# Point mutations in a minibinder against a bacterial fructose phosphotransferase

A loop methionine is the most distinctive residue of the binding site on the target, a bacterial protein-N(pi)-phosphohistidine--D-fructose phosphotransferase. Side chains from two helices of an 82-residue minibinder gather around it. All structures and outcomes here are computed predictions, untested by experiment.

Target sequence: MKIVAVTACPTGIAHTYMAADVLTKTAHQLGIQIQVETQGAMGIENLLTPQDIARADIVLIASDIEVEQRGRFTGSKIHCVTIEEVLINPTAVIQRCQEL

Starting binder: GFSEYMRESLKKILVKQFKKAKRANTLKMIKILNQLIRQLIEIFGIESELAKEVEKAIDSGKYSNDELLDMLEELIKEVLNN

Backbone model:
């Protein structure tokens, strides 16, 4: 299974990176392939390509706000969560992606 | 444990963001980098007099971007050593 994810929080700069890191670590522990784009105040990092999105089984949007370039995900299977949900229970977030 | 992993990961991110801010060399990026550093200081539970001095220096408008980046580099060393 392959997940592509976007984390975004314009005021919680550290929390954006914490969420990306905990998703990466947790997916690795579960044997799940993941790529995480961060949309922080210092710019977008690890921008997902059209190929990354097309190859993914699901798009995980971990944000309390509308992410930039959301139109890229039109037609994808999408799971939306908050940054807080990711930080509290990243395993449950990823397991839900497996169930959808 | 997991919090030790997170702490080390945030330190690597901080170094990367410092290099980005140094390359950009703009007050906007300096202010954003300072915000990140202050969030990490809070998360790591660091008491830092230097953080207060850097905040005042940025607000004063009296320092060049290079001078502010030098001050931020010293503040980053405090975070990296905790």
């Amino acid at each position: 299974m392959k997940i592509v994810a976007v984390t975004a929080c314009p005021t919680g700069i550290a929390h954006t990176y914490m969420a990306a890191d905990v998703l990466t670590k947790t997916a690795h522990q579960l044997g799940i392939q993941i790529q995480v784009e961060t949309q922080g105040a210092m710019g977008i990092e690890n921008l997902l390509t059209p190929q990354d999105i097309a190859r993914a089984d699901i798009v995980l949007i971990a944000s309390d706000i509308e992410v930039e370039q959301r139109g890229r995900f039109t037609g994808s299977k999408i799971h939306c969560v908050t940054i807080e949900e990711v930080l509290i229970n990243p395993t449950a977030v990823i397991q839900r992606c497996q169930e959808l | 444990g997991f919090s030790e992993y997170m702490r080390e990961s945030l330190k690597k991110i901080l170094v990367k963001q410092f290099k980005k801010a140094k390359r950009a060399n703009t007050l906007k990026m300096i202010k954003i980098l300072n915000q990140l550093i202050r969030q990490l200081i809070e998360i790591f539970g660091i008491e830092s007099e230097l953080a207060k001095e850097v905040e005042k220096a940025i607000d004063s408008g009296k320092y060049s971007n290079d001078e502010l980046l030098d001050m931020l580099e010293e503040l980053i060393k405090e975070v990296l050593n905790n």

The methionine, target M42, initially touches binder Q17 and K20 on helix 1 and M29 and I32 on helix 2. Helix 1 also runs along target Y17, M18, D21 and K25 and reaches target E45, while helix 2 meets target T11, I13 and A14. Each variant is compared with the baseline, the best design up to that point.

## Q17N

If Q17N were made, predicted binding would probably be about the same. In helix 1, the shorter asparagine still rests against target M42 but loses the hydrogen bond to target E45, and binder K20 loses its bond to the M42 backbone. Binder Q35 gains contact with target I13, which may compensate. The baseline keeps Q17.

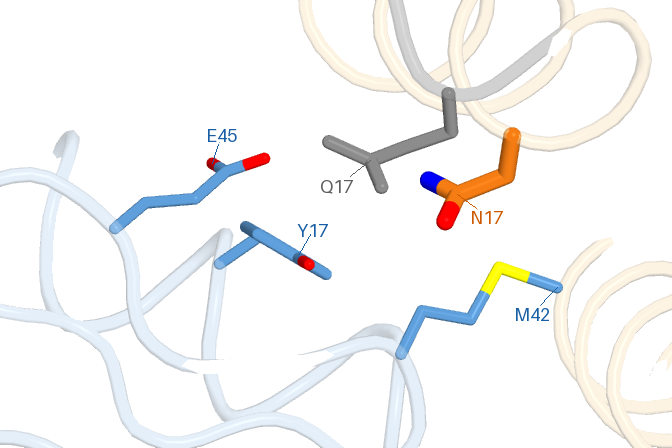
Q17N is shown with the old side chain in gray, the new one in orange, and target Y17, M42 and E45 in blue. The close-ups each come from a single predicted structure, whose polar contacts are dashed; the text counts only contacts that most of the models share.

## Y5D

As for Y5D, the binder is predicted to end up binding better. The helix 1 tyrosine hydrogen-bonds to target D21 and lies against target K25. The aspartate instead bonds to K25 through its own backbone, and binder S9 gains a hydrogen bond to that lysine. A small acidic residue plausibly suits the nearby positive charge. Y5D enters the baseline.

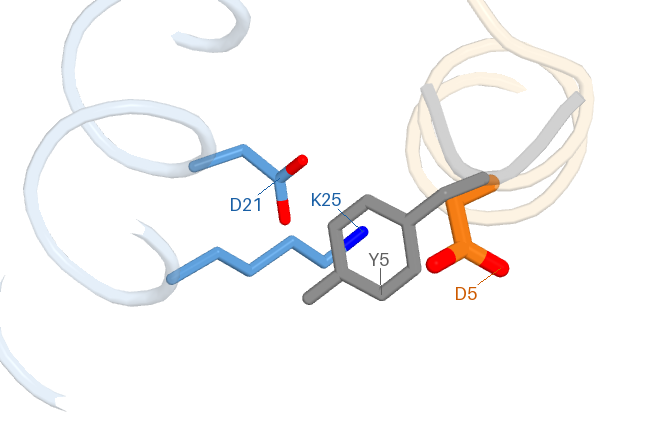
Y5D is shown beside target D21 and K25.

## L40Y

Relative to the baseline, L40Y is likely detrimental to modelled binding. The helix 2 leucine only grazes target A14, and the tyrosine makes no lasting target contact. The contacts explain little here, and L40 stays.

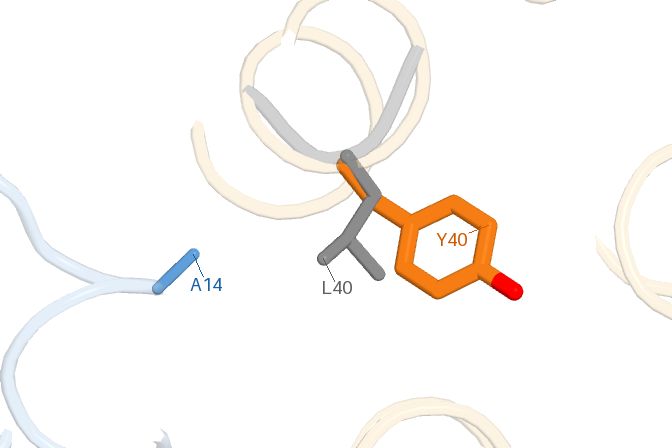
L40Y is shown with target A14.

## K20Q

K20Q appears strongly detrimental to predicted binding. The helix 1 lysine forms a salt bridge with target E45 and a hydrogen bond to the backbone of target M42, whereas glutamine only brushes both residues. A new hydrogen bond from binder Q17 to target Y17 does not seem to make up for the lost charge pair. K20 is retained.

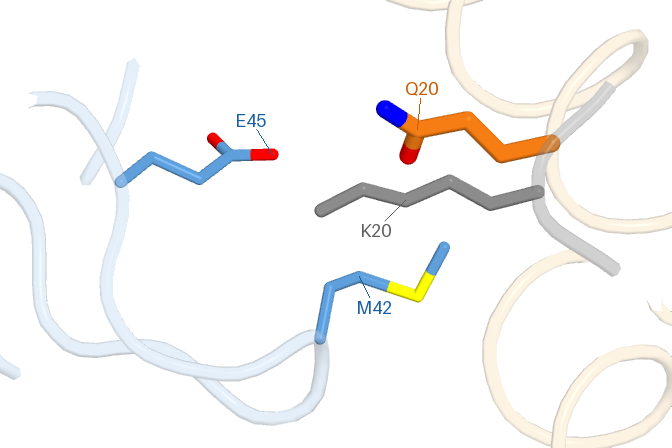
K20Q is shown near target M42 and E45.

## M6Y

With M6Y in place, computed binding would probably be severely compromised. The helix 1 methionine lies against target M18 and D21, but the tyrosine variant cannot be placed reliably on the target. A rigid ring may not fit where a flexible chain does, though there are no dependable contacts to confirm this. The baseline keeps M6.

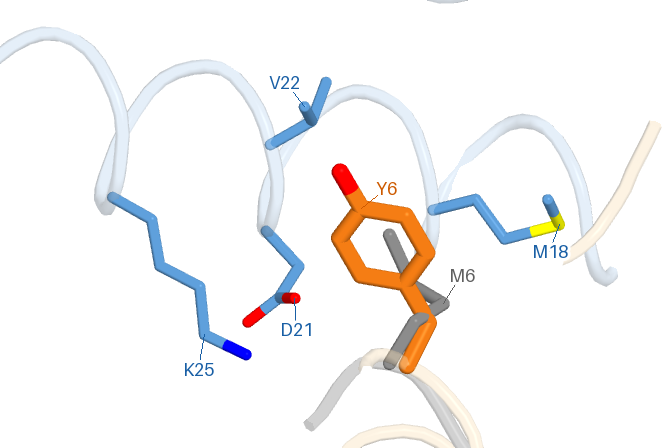
M6Y is shown with target M18, D21, V22 and K25.

## L36I

With L36I, the binder ends up binding worse in the prediction. The helix 2 leucine sits against target I13 and A14, while isoleucine keeps the first contact and trades A14 for target M42. Branching nearer the backbone may prevent a close fit against the alanine. The mutation is set aside.

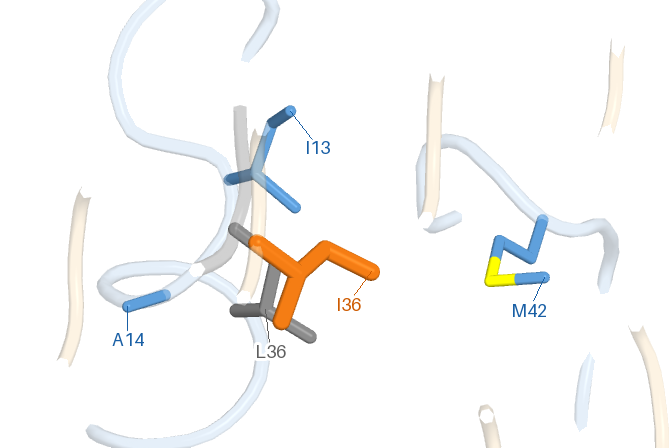
L36I is shown among target I13, A14 and M42.

## K20M

K20M is expected to be highly detrimental to binding compared with the baseline. Methionine has roughly the reach of lysine but cannot supply its salt bridge to target E45 or its hydrogen bond to the target M42 backbone, and no reliable bound arrangement emerges. Together with K20Q, this suggests that the position depends on the charged amine. K20 stays.

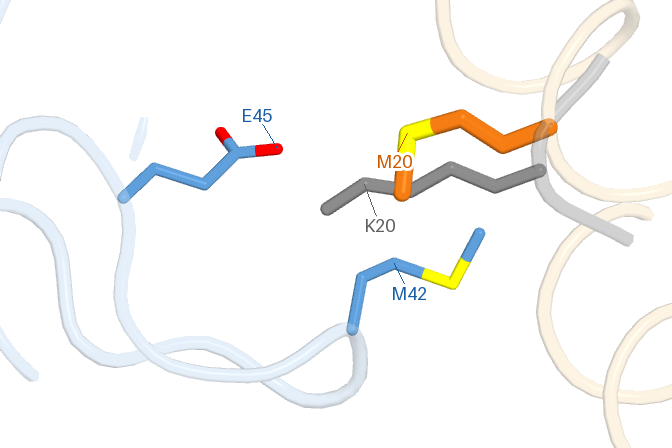
K20M is shown with target M42 and E45.

## L36E

L36E appears very harmful to computed binding. Glutamate still touches target I13 but loses target A14. Binder Q17 loses its hydrogen bond to target E45, and binder K20 rests against target M42 without bonding to its backbone. A charge on this nonpolar patch may unsettle the wider interface, and the variant is dropped.

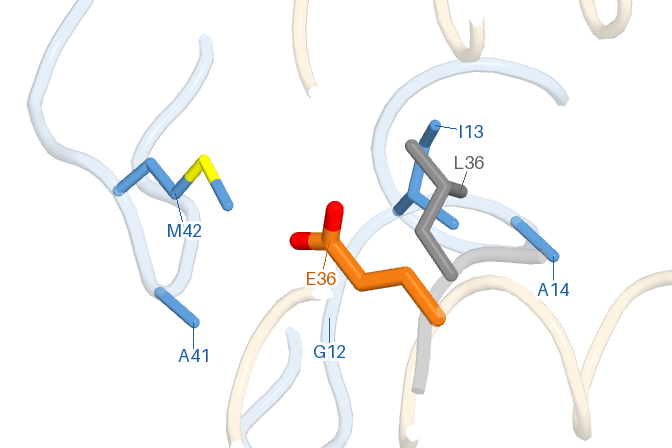
L36E is shown with target G12, I13, A14, A41 and M42.

## F2I

If F2I were made, predicted binding would probably improve. The phenylalanine, in a loop at the binder's N terminus, has no stable target contact, while isoleucine lightly touches target M18. Binder D5 now settles against target K25, although it also nears the like charge of target D21. The benefit may therefore come from a local adjustment more than from the faint new contact. F2I joins Y5D in the baseline.

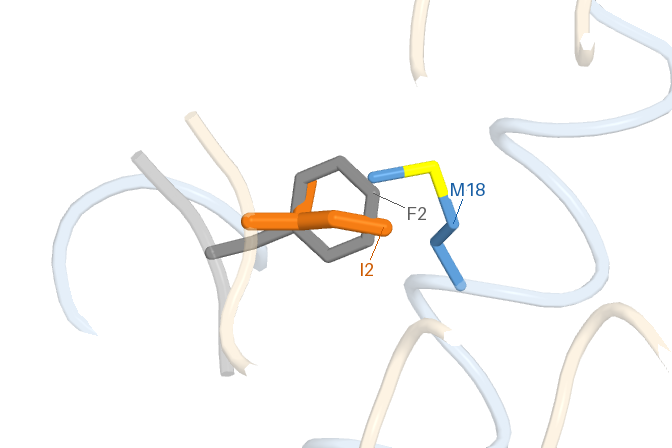
F2I is shown next to target M18.

## Q17R

As for Q17R, the modelled binder ends up binding far worse. Arginine keeps the contact with target M42, lies against target E45 and replaces the hydrogen bond to it with a salt bridge. These contacts look favorable and do not explain the result, although a bulky positive group one helical turn from binder K20 could be hard to accommodate. Q17 remains.

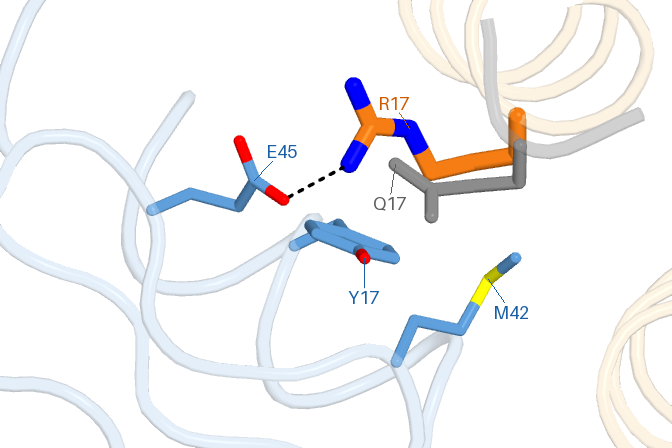
Q17R is shown with target Y17, M42 and E45.

## Q17E

Against the baseline, Q17E is likely to be very damaging to predicted binding. Glutamate stays on target M42 and hydrogen-bonds to target Y17, but it puts a negative charge beside target E45, where glutamine offers a hydrogen bond. Binder K20 loses its bond to the M42 backbone, and binder D5 its packing against target K25. Repulsion is a plausible cause, and the baseline is unchanged.

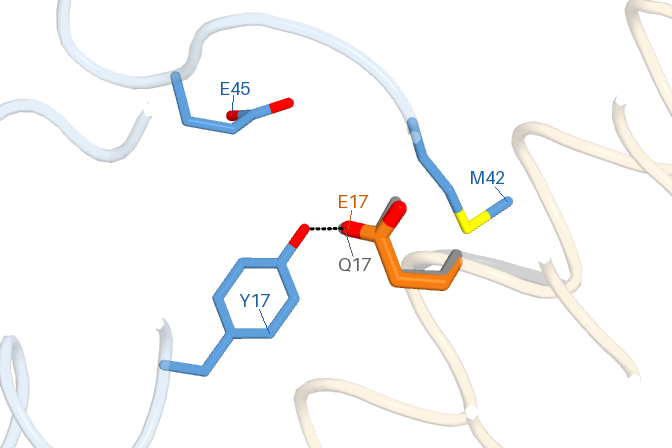
Q17E is shown beside target Y17, M42 and E45.

## Q39E

Q39E appears inconsequential for modelled binding. The helix 2 glutamine hydrogen-bonds to the backbone of target T11, I13 and A14. Glutamate loses the T11 bond, keeps the others and lies against target G12 and I13, while binder Q35 also gains contact with target I13. Backbone amides at the start of a helix generally welcome a carboxylate, which may offset the loss. Q39 is kept.

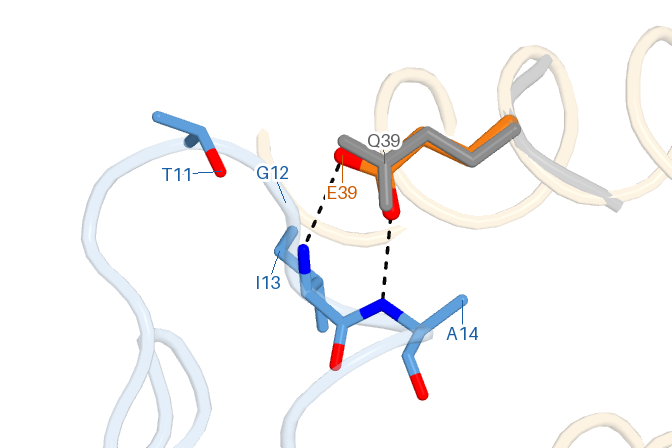
Q39E is shown with target T11, G12, I13 and A14.

## I32A

Introducing I32A would probably improve computed binding. Despite its size, alanine at this helix 2 position keeps the contacts that isoleucine makes with target A41 and M42, and binder L36 now reaches target Y17. Removing bulk may let the helix sit more snugly against the target. I32A is carried forward with F2I and Y5D.

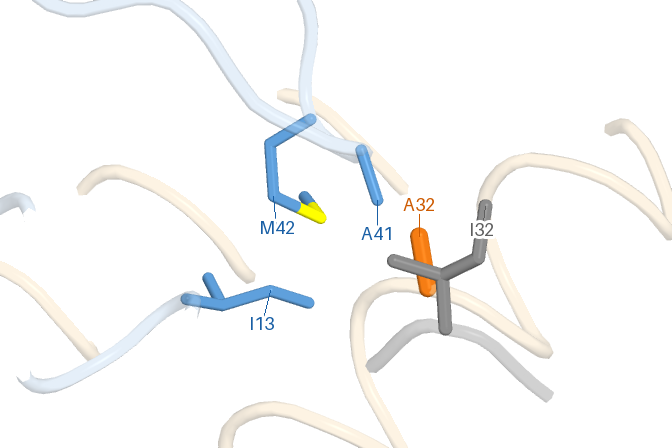
I32A is shown near target I13, A41 and M42.

## L33F

With L33F, the binder is predicted to bind about as well as before. Both leucine and phenylalanine contact target M42 from helix 2, so there seems to be room for a larger nonpolar group but no clear reward. The baseline keeps L33.

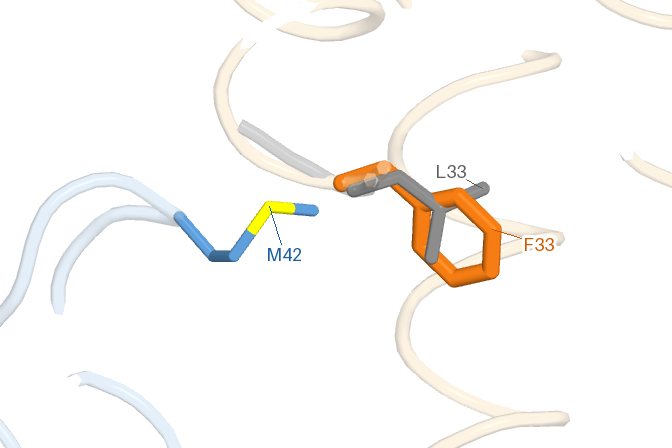
L33F is shown beside target M42.

## M29I

M29I is likely neutral for predicted binding relative to the baseline. Isoleucine takes over the methionine's contact with target M42, suggesting that either nonpolar shape serves at this point on helix 2. The mutation is not adopted.

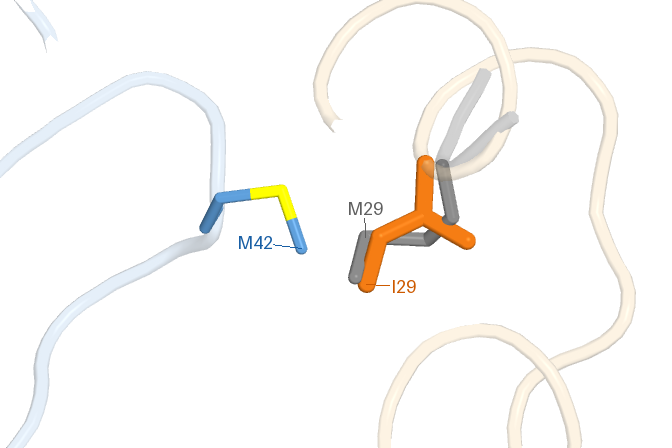
M29I is shown with target M42.

## L36V

L36V appears severely detrimental to modelled binding. Leucine now spans target I13, A14 and Y17, whereas valine touches only target M42, and binder Q17 also loses its packing against target Y17. Valine seems too short for this patch. Like isoleucine and glutamate, it gives up the A14 contact. L36 stays.

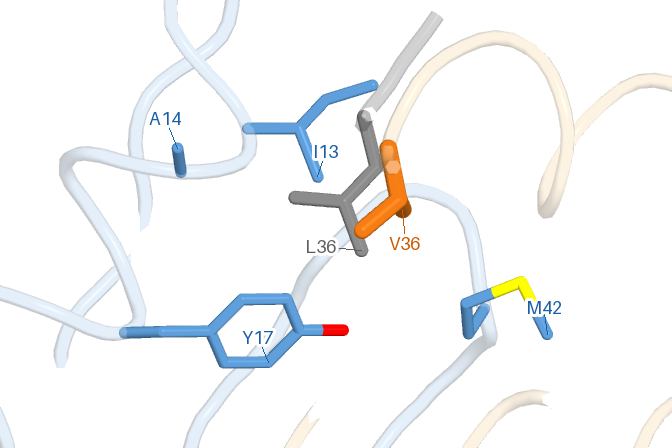
L36V is shown among target I13, A14, Y17 and M42.

## L33Q

If L33Q were made, predicted binding would probably be compromised. Glutamine still touches target M42, and binder Q35 gains a hydrogen bond to the target T11 backbone, so the contacts alone do not account for the decline. Since phenylalanine is tolerated, the position may prefer a nonpolar side chain. L33 is retained.

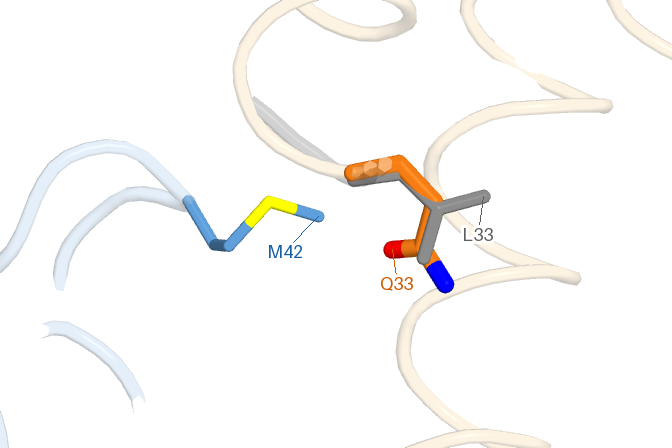
L33Q is shown next to target M42.

## D5M

As for D5M, the binder is expected to end up binding worse. In the baseline, the aspartate both lies against target K25 and forms a salt bridge with it, while methionine keeps only the packing. The mutation also removes the like charge near target D21, so the attraction to K25 seems to outweigh that repulsion. D5 stays.

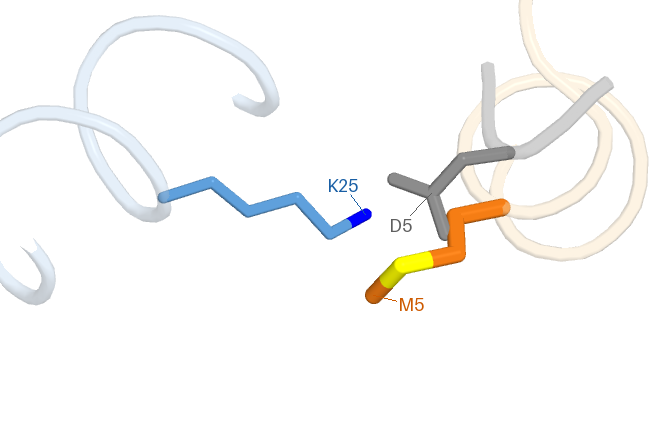
D5M is shown with target K25.

## The design with F2I, Y5D and I32A

The best design of the series carries F2I, Y5D and I32A. It is predicted to bind far better than the starting binder, and its interface is modelled with confidence.

Final binder: GISEDMRESLKKILVKQFKKAKRANTLKMIKALNQLIRQLIEIFGIESELAKEVEKAIDSGKYSNDELLDMLEELIKEVLNN

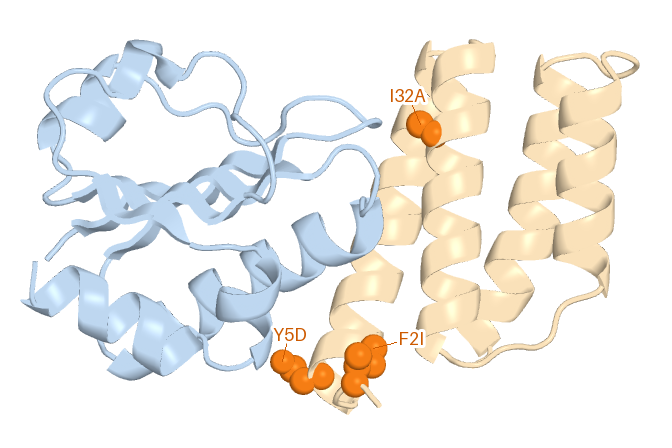
The final complex is shown with the target in pale blue, the binder in pale orange, and the side chains changed by F2I, Y5D and I32A as orange spheres.

## What the target wants from a binder

Around target M42, the predictions favor nonpolar side chains on binder helix 2. Position 29 accepts methionine or isoleucine, position 33 accepts leucine or phenylalanine but fares worse with glutamine, and position 32 does better with alanine than with isoleucine. Position 36 is stricter, favoring leucine against target I13, A14 and Y17 over beta-branched or acidic replacements. At position 39, either glutamine or glutamate can hydrogen-bond to the target backbone.

On helix 1, the predictions favor complementary charges at either end of the contact surface, with binder D5 facing target K25 and binder K20 facing target E45 and the M42 backbone. Between them, they favor a flexible methionine at position 6 against target M18 and a neutral amide at position 17. Binder S9 bonds to target D21 and K25, and binder L10 and I13 cover target M18 and Y17 respectively, though no variant tests these positions. In the preceding loop, isoleucine is preferred to phenylalanine at position 2.

The largest predicted losses mark what to avoid in the binder: an uncharged residue at position 20, a charge of either sign at 17, a tyrosine ring at 6, and a shortened or acidic side chain at 36.